# Mutating a nanobody against glycine cleavage system H protein

The target was a bacterial glycine cleavage system H protein.

Target sequence: MGEERLRFSEDHVWVLVDGDVARLGITDFAQEQLGQIDEVNLTDADTYVDAGDSFGEIESQKAVAELISPISGTIINVNENVIDDPSLINTDPFGKGWLVEIEISDPDELEELMTEEEYEEFIEEE

Starting nanobody, numbered sequentially along the chain: DVQLVESGGGLVQPGGSLRLSCAASESDLRLFLHAWYRQGPGEQRELVAVISPYGYTYYADSVKGRFTISRDNAKNMVYLLMSNLRPEDTAVYYCNRFYDLPWGQGTQVTVSS

Predicted starting complex, target first:
Amino acid sequence: MGEERLRFSEDHVWVLVDGDVARLGITDFAQEQLGQIDEVNLTDADTYVDAGDSFGEIESQKAVAELISPISGTIINVNENVIDDPSLINTDPFGKGWLVEIEISDPDELEELMTEEEYEEFIEEE
Amino acid sequence: DVQLVESGGGLVQPGGSLRLSCAASESDLRLFLHAWYRQGPGEQRELVAVISPYGYTYYADSVKGRFTISRDNAKNMVYLLMSNLRPEDTAVYYCNRFYDLPWGQGTQVTVSS
Repeated sequence: MGEERLRFSEDHVWVLVDGDVARLGITDFAQEQLGQIDEVNLTDADTYVDAGDSFGEIESQKAVAELISPISGTIINVNENVIDDPSLINTDPFGKGWLVEIEISDPDELEELMTEEEYEEFIEEE
Repeated sequence: DVQLVESGGGLVQPGGSLRLSCAASESDLRLFLHAWYRQGPGEQRELVAVISPYGYTYYADSVKGRFTISRDNAKNMVYLLMSNLRPEDTAVYYCNRFYDLPWGQGTQVTVSS
């Protein structure tokens, strides 16, 4: 179902996959660690990113965090709502707080990402 | 609540063409990917085509070169033009905003000789 299509990175980015298209955001754990988010900056649509590249940054009252793409592809959409209202990332990180959508160029990269259960174990060890 | 309404399905012969329509709102077209999905008999729903607010398009390999997704901002419509139809294109076709909305009733496309 939807959660079977959900993957997680060690950089606390979730990836929701449907075919060769993915939606990316930060996890509930990450938004809690950041606290109140004041600004988000995202790379423009029509930009290619490699896995490990930044696709933006989040500024909170506590920190500035770089957003690291776990997958390679072309950014095909950007959530203008979170640019206008960054608090959506705090209140609804898996829903209205999504960040970018990407056409996946290397689907094998998804095999290296964590399932939800693996991610929950990962954040408990940190 | 936002609702996307699919229409334009029907019975066509192999090699025929059909245009599906999806009624959307102006704000949806500015903000969200719009996508066509299809579900054949006994199969899981699959992504067929995507169009972004910026005009970027994606197509599943099975339909590349035969299907064209487009939009008309003045009419608040998203379209899927299906050409050179094959029996394996038989399915119920759905429009959505990349899983954001509940699925509608869809529109049936049947390709039969």

All structures and binding outcomes here were computed, and none was measured experimentally.

## The CDR2 and CDR3 side chains

The first variant was Tyr56Phe + Asp100Phe. In CDR2, Tyr56 lay against the target's Ile76 and hydrogen-bonded to its Glu103, while Asp100 in CDR3 formed a salt bridge with target Arg23. Against the parent (the best design so far), the predicted outcome was a large loss. No reliable pose emerged. Phenylalanine can make neither polar interaction, so either mutation could have contributed.

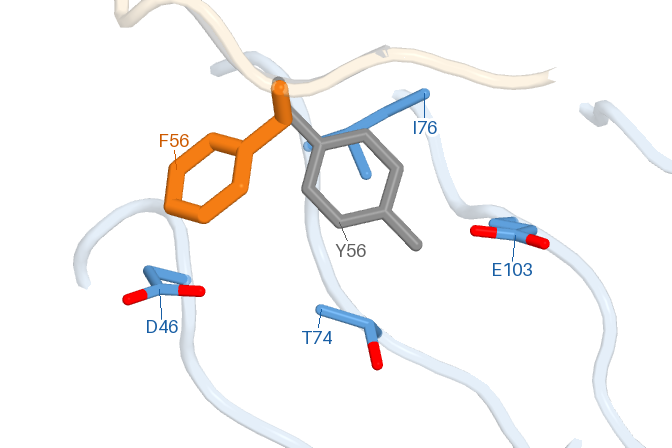
Tyr56Phe overlaid on the parent's pose near Asp46, Thr74, Ile76 and Glu103, with the old side chain gray, the new one orange and target residues blue. In every panel, a dashed line is a polar contact in that particular model; the text counts only contacts that most of the models share.

Tyr58Leu + Phe98Gly replaced two rings: Tyr58 in CDR2 touched the target's Asp20 and Val21, and Phe98 in CDR3 covered its Asp18, Val21 and Arg23. The pair was predicted to be strongly unfavorable. The binder could not be placed with confidence, perhaps because glycine left a gap over the target's strand residues.

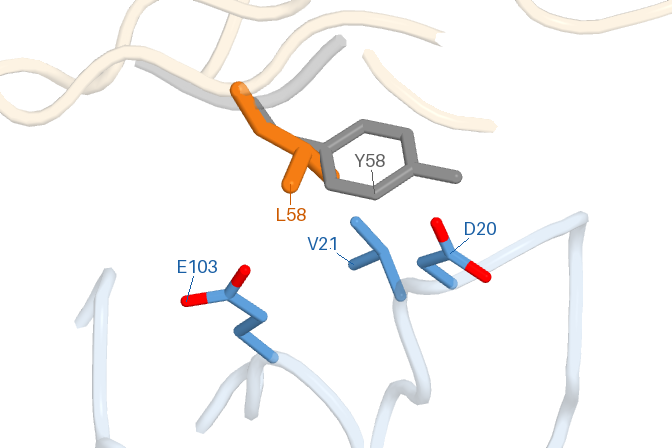
Tyr58Leu beside target Asp20, Val21 and Glu103.

Tyr56Phe + Tyr99Gly again removed the hydroxyl that met target Glu103, along with a CDR3 tyrosine that touched target Asp18 and hydrogen-bonded to Arg5. The pair seemed to diminish predicted affinity. Phe56 touched the target's Ala45, Asp46 and Ile76 but lost Glu103, and Gly99 made no lasting contact. The missing bond to Glu103 was one plausible cause.

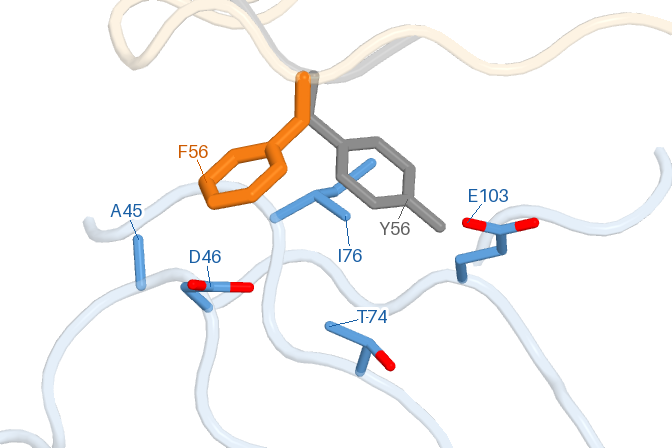
Tyr56Phe among target Ala45, Asp46, Thr74, Ile76 and Glu103.

## Around target Asn77, Glu80 and Val21

Leu31Ile + Tyr58Val changed a CDR1 residue with a backbone hydrogen bond to target Asn77, and the ring beside target Asp20 and Val21. Upon these mutations, the modelled complex formed more readily, and this variant became the parent.

Ile31 kept the backbone bond and also reached the target's helical Glu80 and Asn81, while Val58 touched its Val21 and Glu103. The β-branched side chains may have fitted more snugly, though neither was tested alone. Elsewhere, binder Tyr56 gained target Thr74, Tyr99 traded its bond to target Arg5 for contact with Met1, and framework Asp61 approached the like-charged target Asp20.

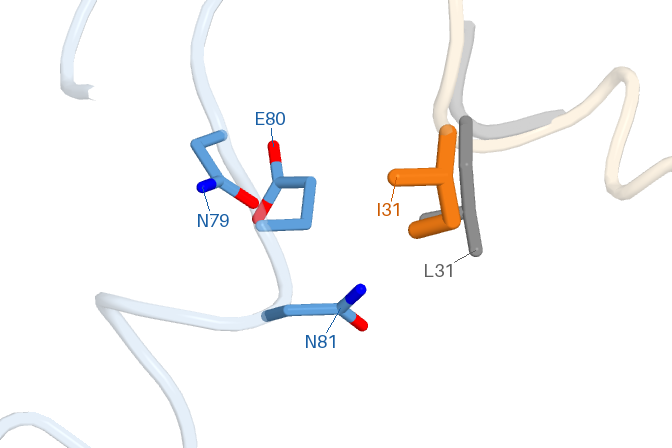
Leu31Ile near target Asn79, Glu80 and Asn81.

Next came Tyr54Phe + Tyr99Gln. Tyr54 in CDR2 touched target Ala45 and hydrogen-bonded to Glu80, and Tyr99 rested on target Met1 and Asp18. Per the model, binding moved sharply downward. No dependable pose was found, so the contacts could not explain the drop, although Phe54 necessarily lacked the hydroxyl that had met Glu80.

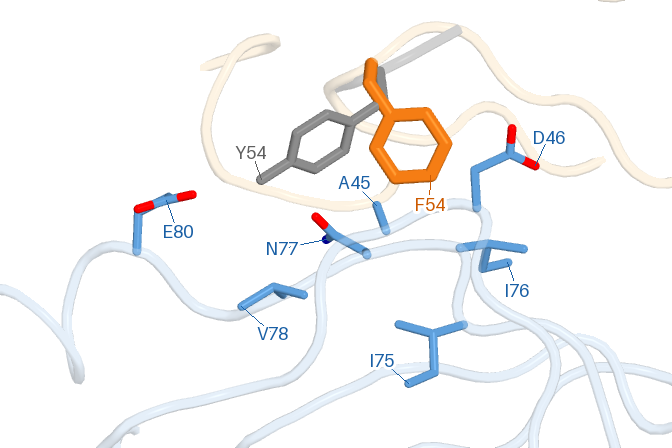
Tyr54Phe overlaid on the parent's pose near target Ala45, Ile76, Asn77 and Glu80.

Ser52Asn + Phe98Met altered a CDR2 serine bonded to the backbone of target Ile76, and the ring over target Asp18, Val21, Ala22 and Arg23. With these in the binder, predicted affinity fell. Asn52 preserved the hydrogen bond, but Met98 retained only Asp18 and Val21, suggesting that a flexible chain covered this surface less well than a ring. Binder Tyr37 gained target Asp18, while Tyr54 lost target Ala45 and Glu80, and Tyr56 lost Thr74.

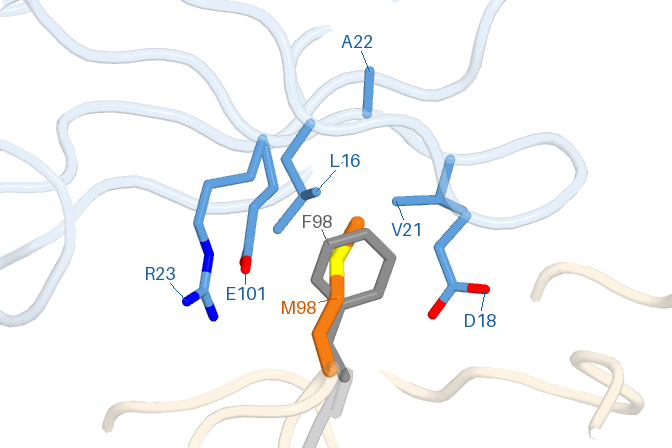
Phe98Met near target Asp18, Val21, Ala22 and Arg23.

## The target's strands around Ile76 and Arg23

In Leu33Gln + Val50Met, the CDR1 leucine had nestled against the target's Ile76, Asn77 and Glu101, whereas Val50 in CDR2 only grazed its Val21. The computed outcome was a large loss. Gln33 hydrogen-bonded to Glu101 but gave up Ile76 and Asn77, and Met50 remained marginal. Binder Leu47 lost target Val21, and Tyr37 gained Asp18. The new hydrogen bond probably could not repay the lost nonpolar packing.

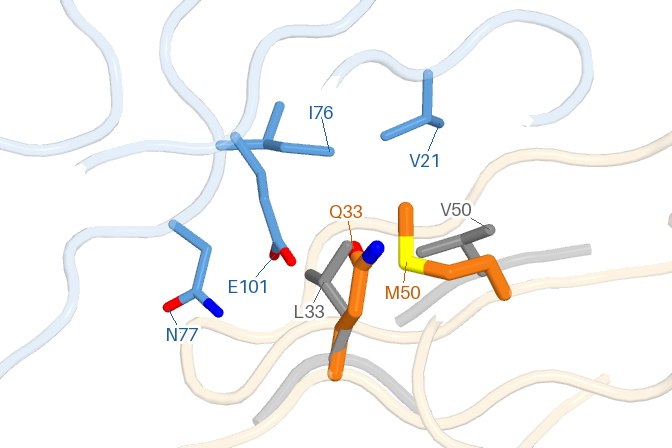
Leu33Gln + Val50Met with target Val21, Ile76, Asn77 and Glu101.

Phe98Gly + Tyr99Gly removed neighboring CDR3 rings, which together spanned the target's Met1, Asp18 and Val21 to Arg23. The prediction was strongly unfavorable. No trustworthy pose remained. Besides stripping away contact surface, consecutive glycines may have loosened the loop.

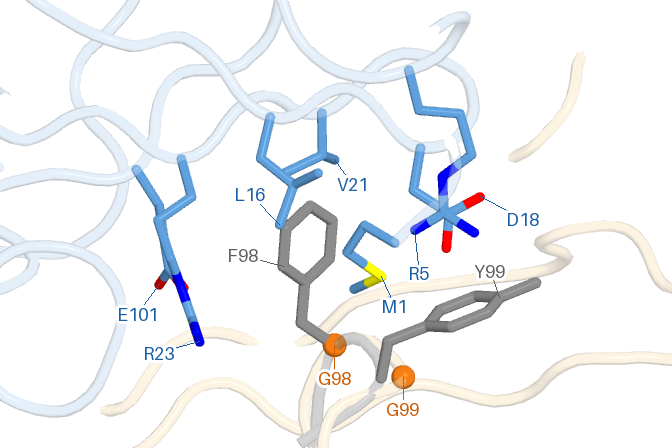
Phe98Gly + Tyr99Gly overlaid on the parent's pose near target Met1, Asp18, Val21 and Arg23.

Phe32Met + Arg97Lys changed Phe32 in CDR1, which brushed target Asn77, Asn81 and Trp98, and Arg97 in CDR3, which brushed target Arg23. The pair seemed to leave predicted affinity intact, and the parent was kept. Met32 made only light contacts and Lys97 no persistent ones, as might be expected at the periphery. Binder Tyr56 and Tyr99 lost some packing, and the salt bridge from Asp100 to target Arg23 disappeared, suggesting that it was dispensable.

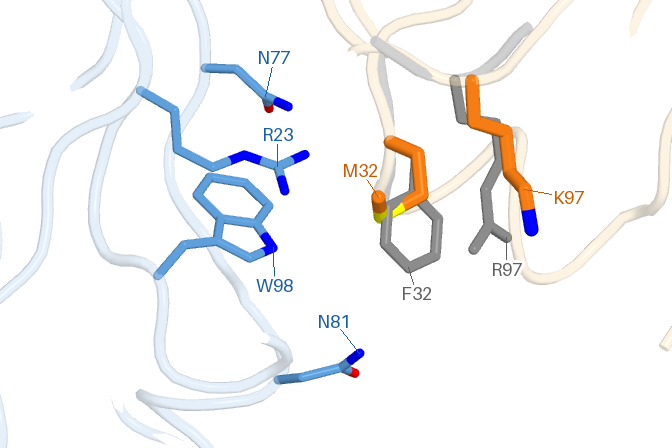
Phe32Met + Arg97Lys near target Arg23, Asn77, Asn81 and Trp98.

Leu33Pro + Asp100Phe replaced the leucine against target Ile76, Asn77 and Glu101, and the aspartate paired with target Arg23. The modelled complex formed far less readily. Its arrangement was uncertain. Proline has less reach than leucine and constrains the backbone, which could have disrupted CDR1, although Phe100 may have contributed too.

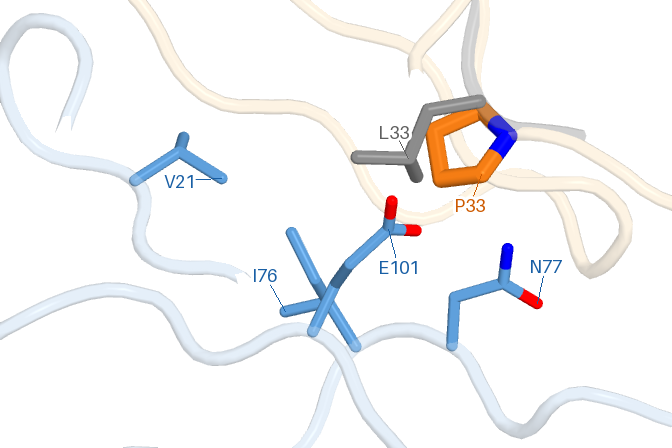
Leu33Pro overlaid on the parent's pose near target Val21, Ile76, Asn77 and Glu101.

## The sites facing target Glu80 and Met1

Tyr54Glu + Tyr99Gly replaced the tyrosine contacting target Ala45 and Glu80, and the one contacting target Met1 and Asp18. Per the model, binding moved upward, and this variant became the parent.

Glu54 had no sustained target contact, and Gly99 only skimmed target Leu16 and Arg23. Binder Phe98 exchanged its packing against Arg23 for a backbone hydrogen bond to it, possibly helped by a more flexible neighbor. Binder Ser52 lost its bond to target Ile76, and Tyr56 lost its packing against target Glu103 but kept the hydrogen bond. These contacts did not fully explain the gain. They did suggest that neither replaced tyrosine was essential, and that Gly99 was not the main problem in the earlier variants containing it.

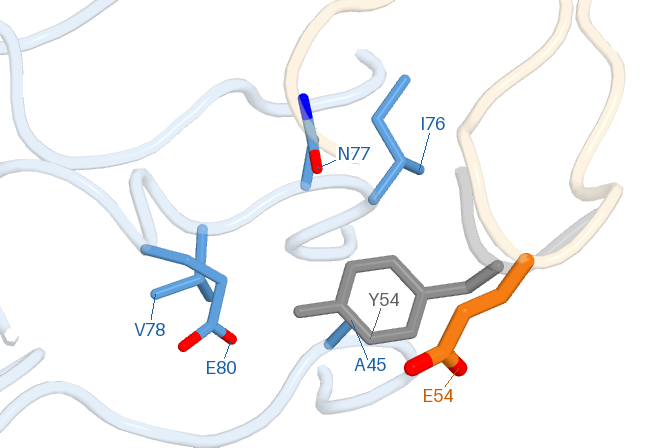
Tyr54Glu near target Ala45, Ile76, Asn77 and Glu80.

## The patch around target Ile76, Glu101 and Glu103

Leu33Glu + Tyr56Glu changed both binder residues lying on target Ile76. Leu33 also touched the target's Asn77 and Glu101, while Tyr56 touched its Thr74 and hydrogen-bonded to Glu103. With these in the binder, predicted affinity fell steeply. No convincing pose resulted. The new carboxylates probably faced repulsion from the target's glutamates and were poor partners for its isoleucine.

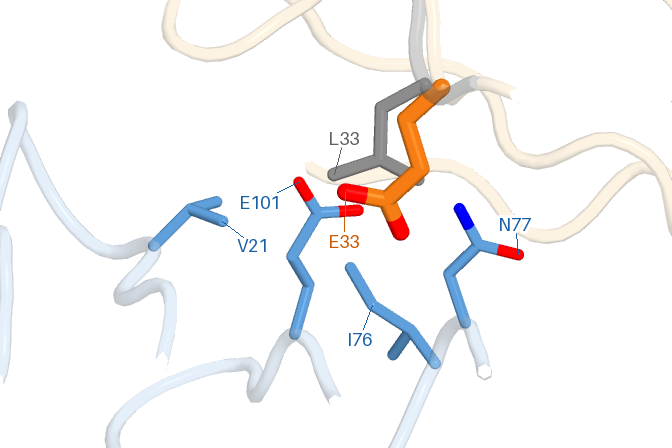
Leu33Glu overlaid on the parent's pose near target Val21, Ile76, Asn77 and Glu101.

Ser52Tyr + Tyr59Pro altered CDR2 residues that lightly touched target Ile76 and Asp20, respectively. The predicted outcome was a large loss. The complex could not be modelled confidently, and such faint original contacts explained little. A bulky Tyr52 may have crowded the interface, or Pro59 may have distorted the binder's backbone.

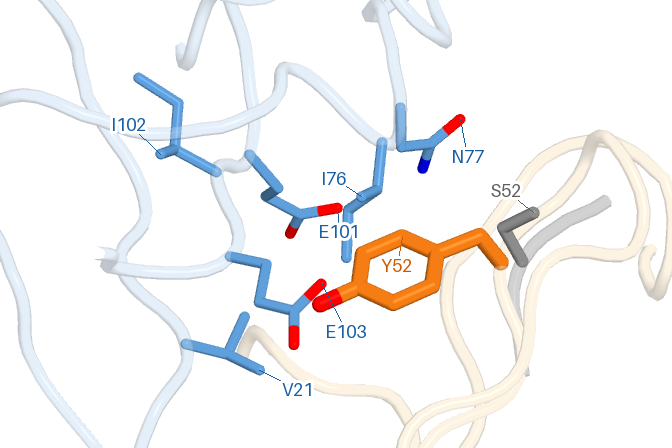
Ser52Tyr overlaid on the parent's pose near target Ile76, Asn77, Glu101 and Glu103.

Tyr56Arg + Phe98Gly removed the ring contacting target Thr74, Ile76 and Glu103, and the ring over target Asp18 and Val21. The combination was computed to be strongly unfavorable. It yielded no reliable pose. Arginine could in principle pair with Glu103, but any benefit was apparently outweighed by losing the rings.

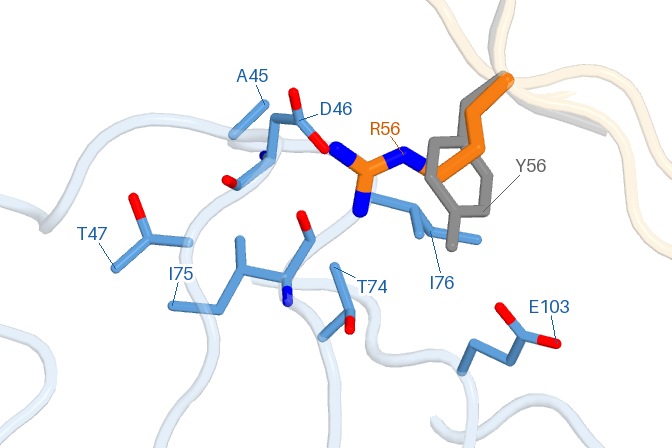
Tyr56Arg overlaid on the parent's pose near target Asp46, Thr74, Ile76 and Glu103.

Ser52Lys + Tyr56Gln changed the serine grazing target Ile76 and the tyrosine bonded to target Glu103. The pair seemed to diminish predicted affinity greatly. The binder's position was unresolved. Glutamine can donate a hydrogen bond but lacks a broad face to cover Ile76, and lysine may have been too long for position 52.

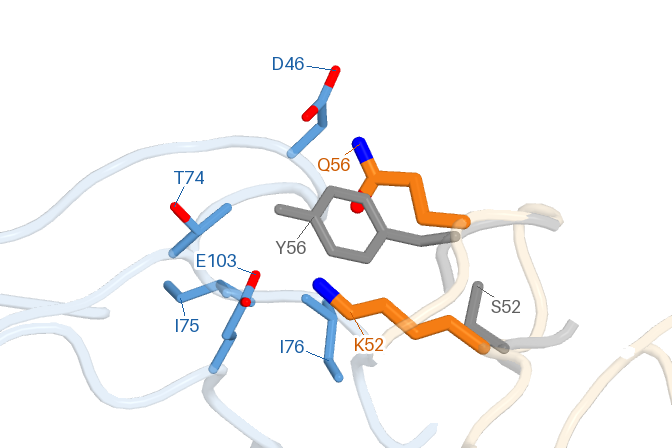
Tyr56Gln + Ser52Lys overlaid on the parent's pose near target Thr74, Ile76 and Glu103.

Leu33Pro + Phe98Ser replaced the leucine on target Ile76, Asn77 and Glu101, and the phenylalanine on target Asp18 and Val21. The modelled complex formed much less readily. No credible pose emerged, probably because both nonpolar patches lost their cover together.

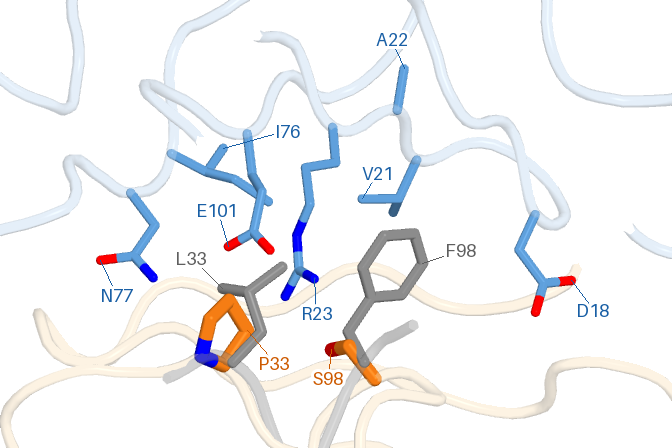
Leu33Pro + Phe98Ser overlaid on the parent's pose near target Asp18, Val21, Ile76 and Glu101.

## The whole interface

The best design carried Leu31Ile + Tyr54Glu + Tyr58Val + Tyr99Gly. It was predicted to bind far better than the starting nanobody, with a confidently modelled interface.

Final sequence: DVQLVESGGGLVQPGGSLRLSCAASESDLRIFLHAWYRQGPGEQRELVAVISPEGYTVYADSVKGRFTISRDNAKNMVYLLMSNLRPEDTAVYYCNRFGDLPWGQGTQVTVSS

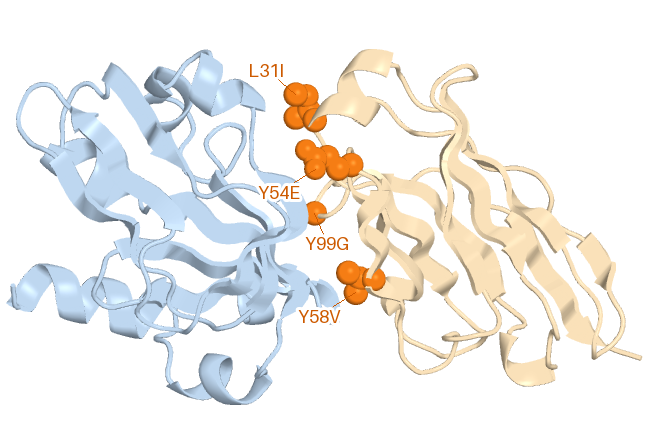
The final complex, with the target pale blue, the binder pale orange and side chains that differ from the start as orange spheres.

The predictions favored nonpolar cover for the target's Ile76 and Val21, with hydrogen bonds to the polar residues around them. Three binder positions appeared to carry this: leucine at 33 against Ile76, Asn77 and Glu101; tyrosine at 56, with its ring on Ile76 and its hydroxyl at Glu103; and phenylalanine at 98 over Asp18 and Val21. Every variant changing one of them fared worse, though always alongside a second mutation.

Around that core, the predictions favored β-branched Ile31 by the target's Asn77 and Asn81 together with Val58 on its Val21, and Glu54 together with Gly99. Binder Phe32 on target Trp98, Pro53 on Asn77, and framework Tyr37 and Leu47 on Asp18 completed the surface. The predictions argued against polar residues or proline at 33, losing the hydroxyl or ring at 56, shrinking 98 and, more tentatively, enlarging 52 or placing phenylalanine at 100.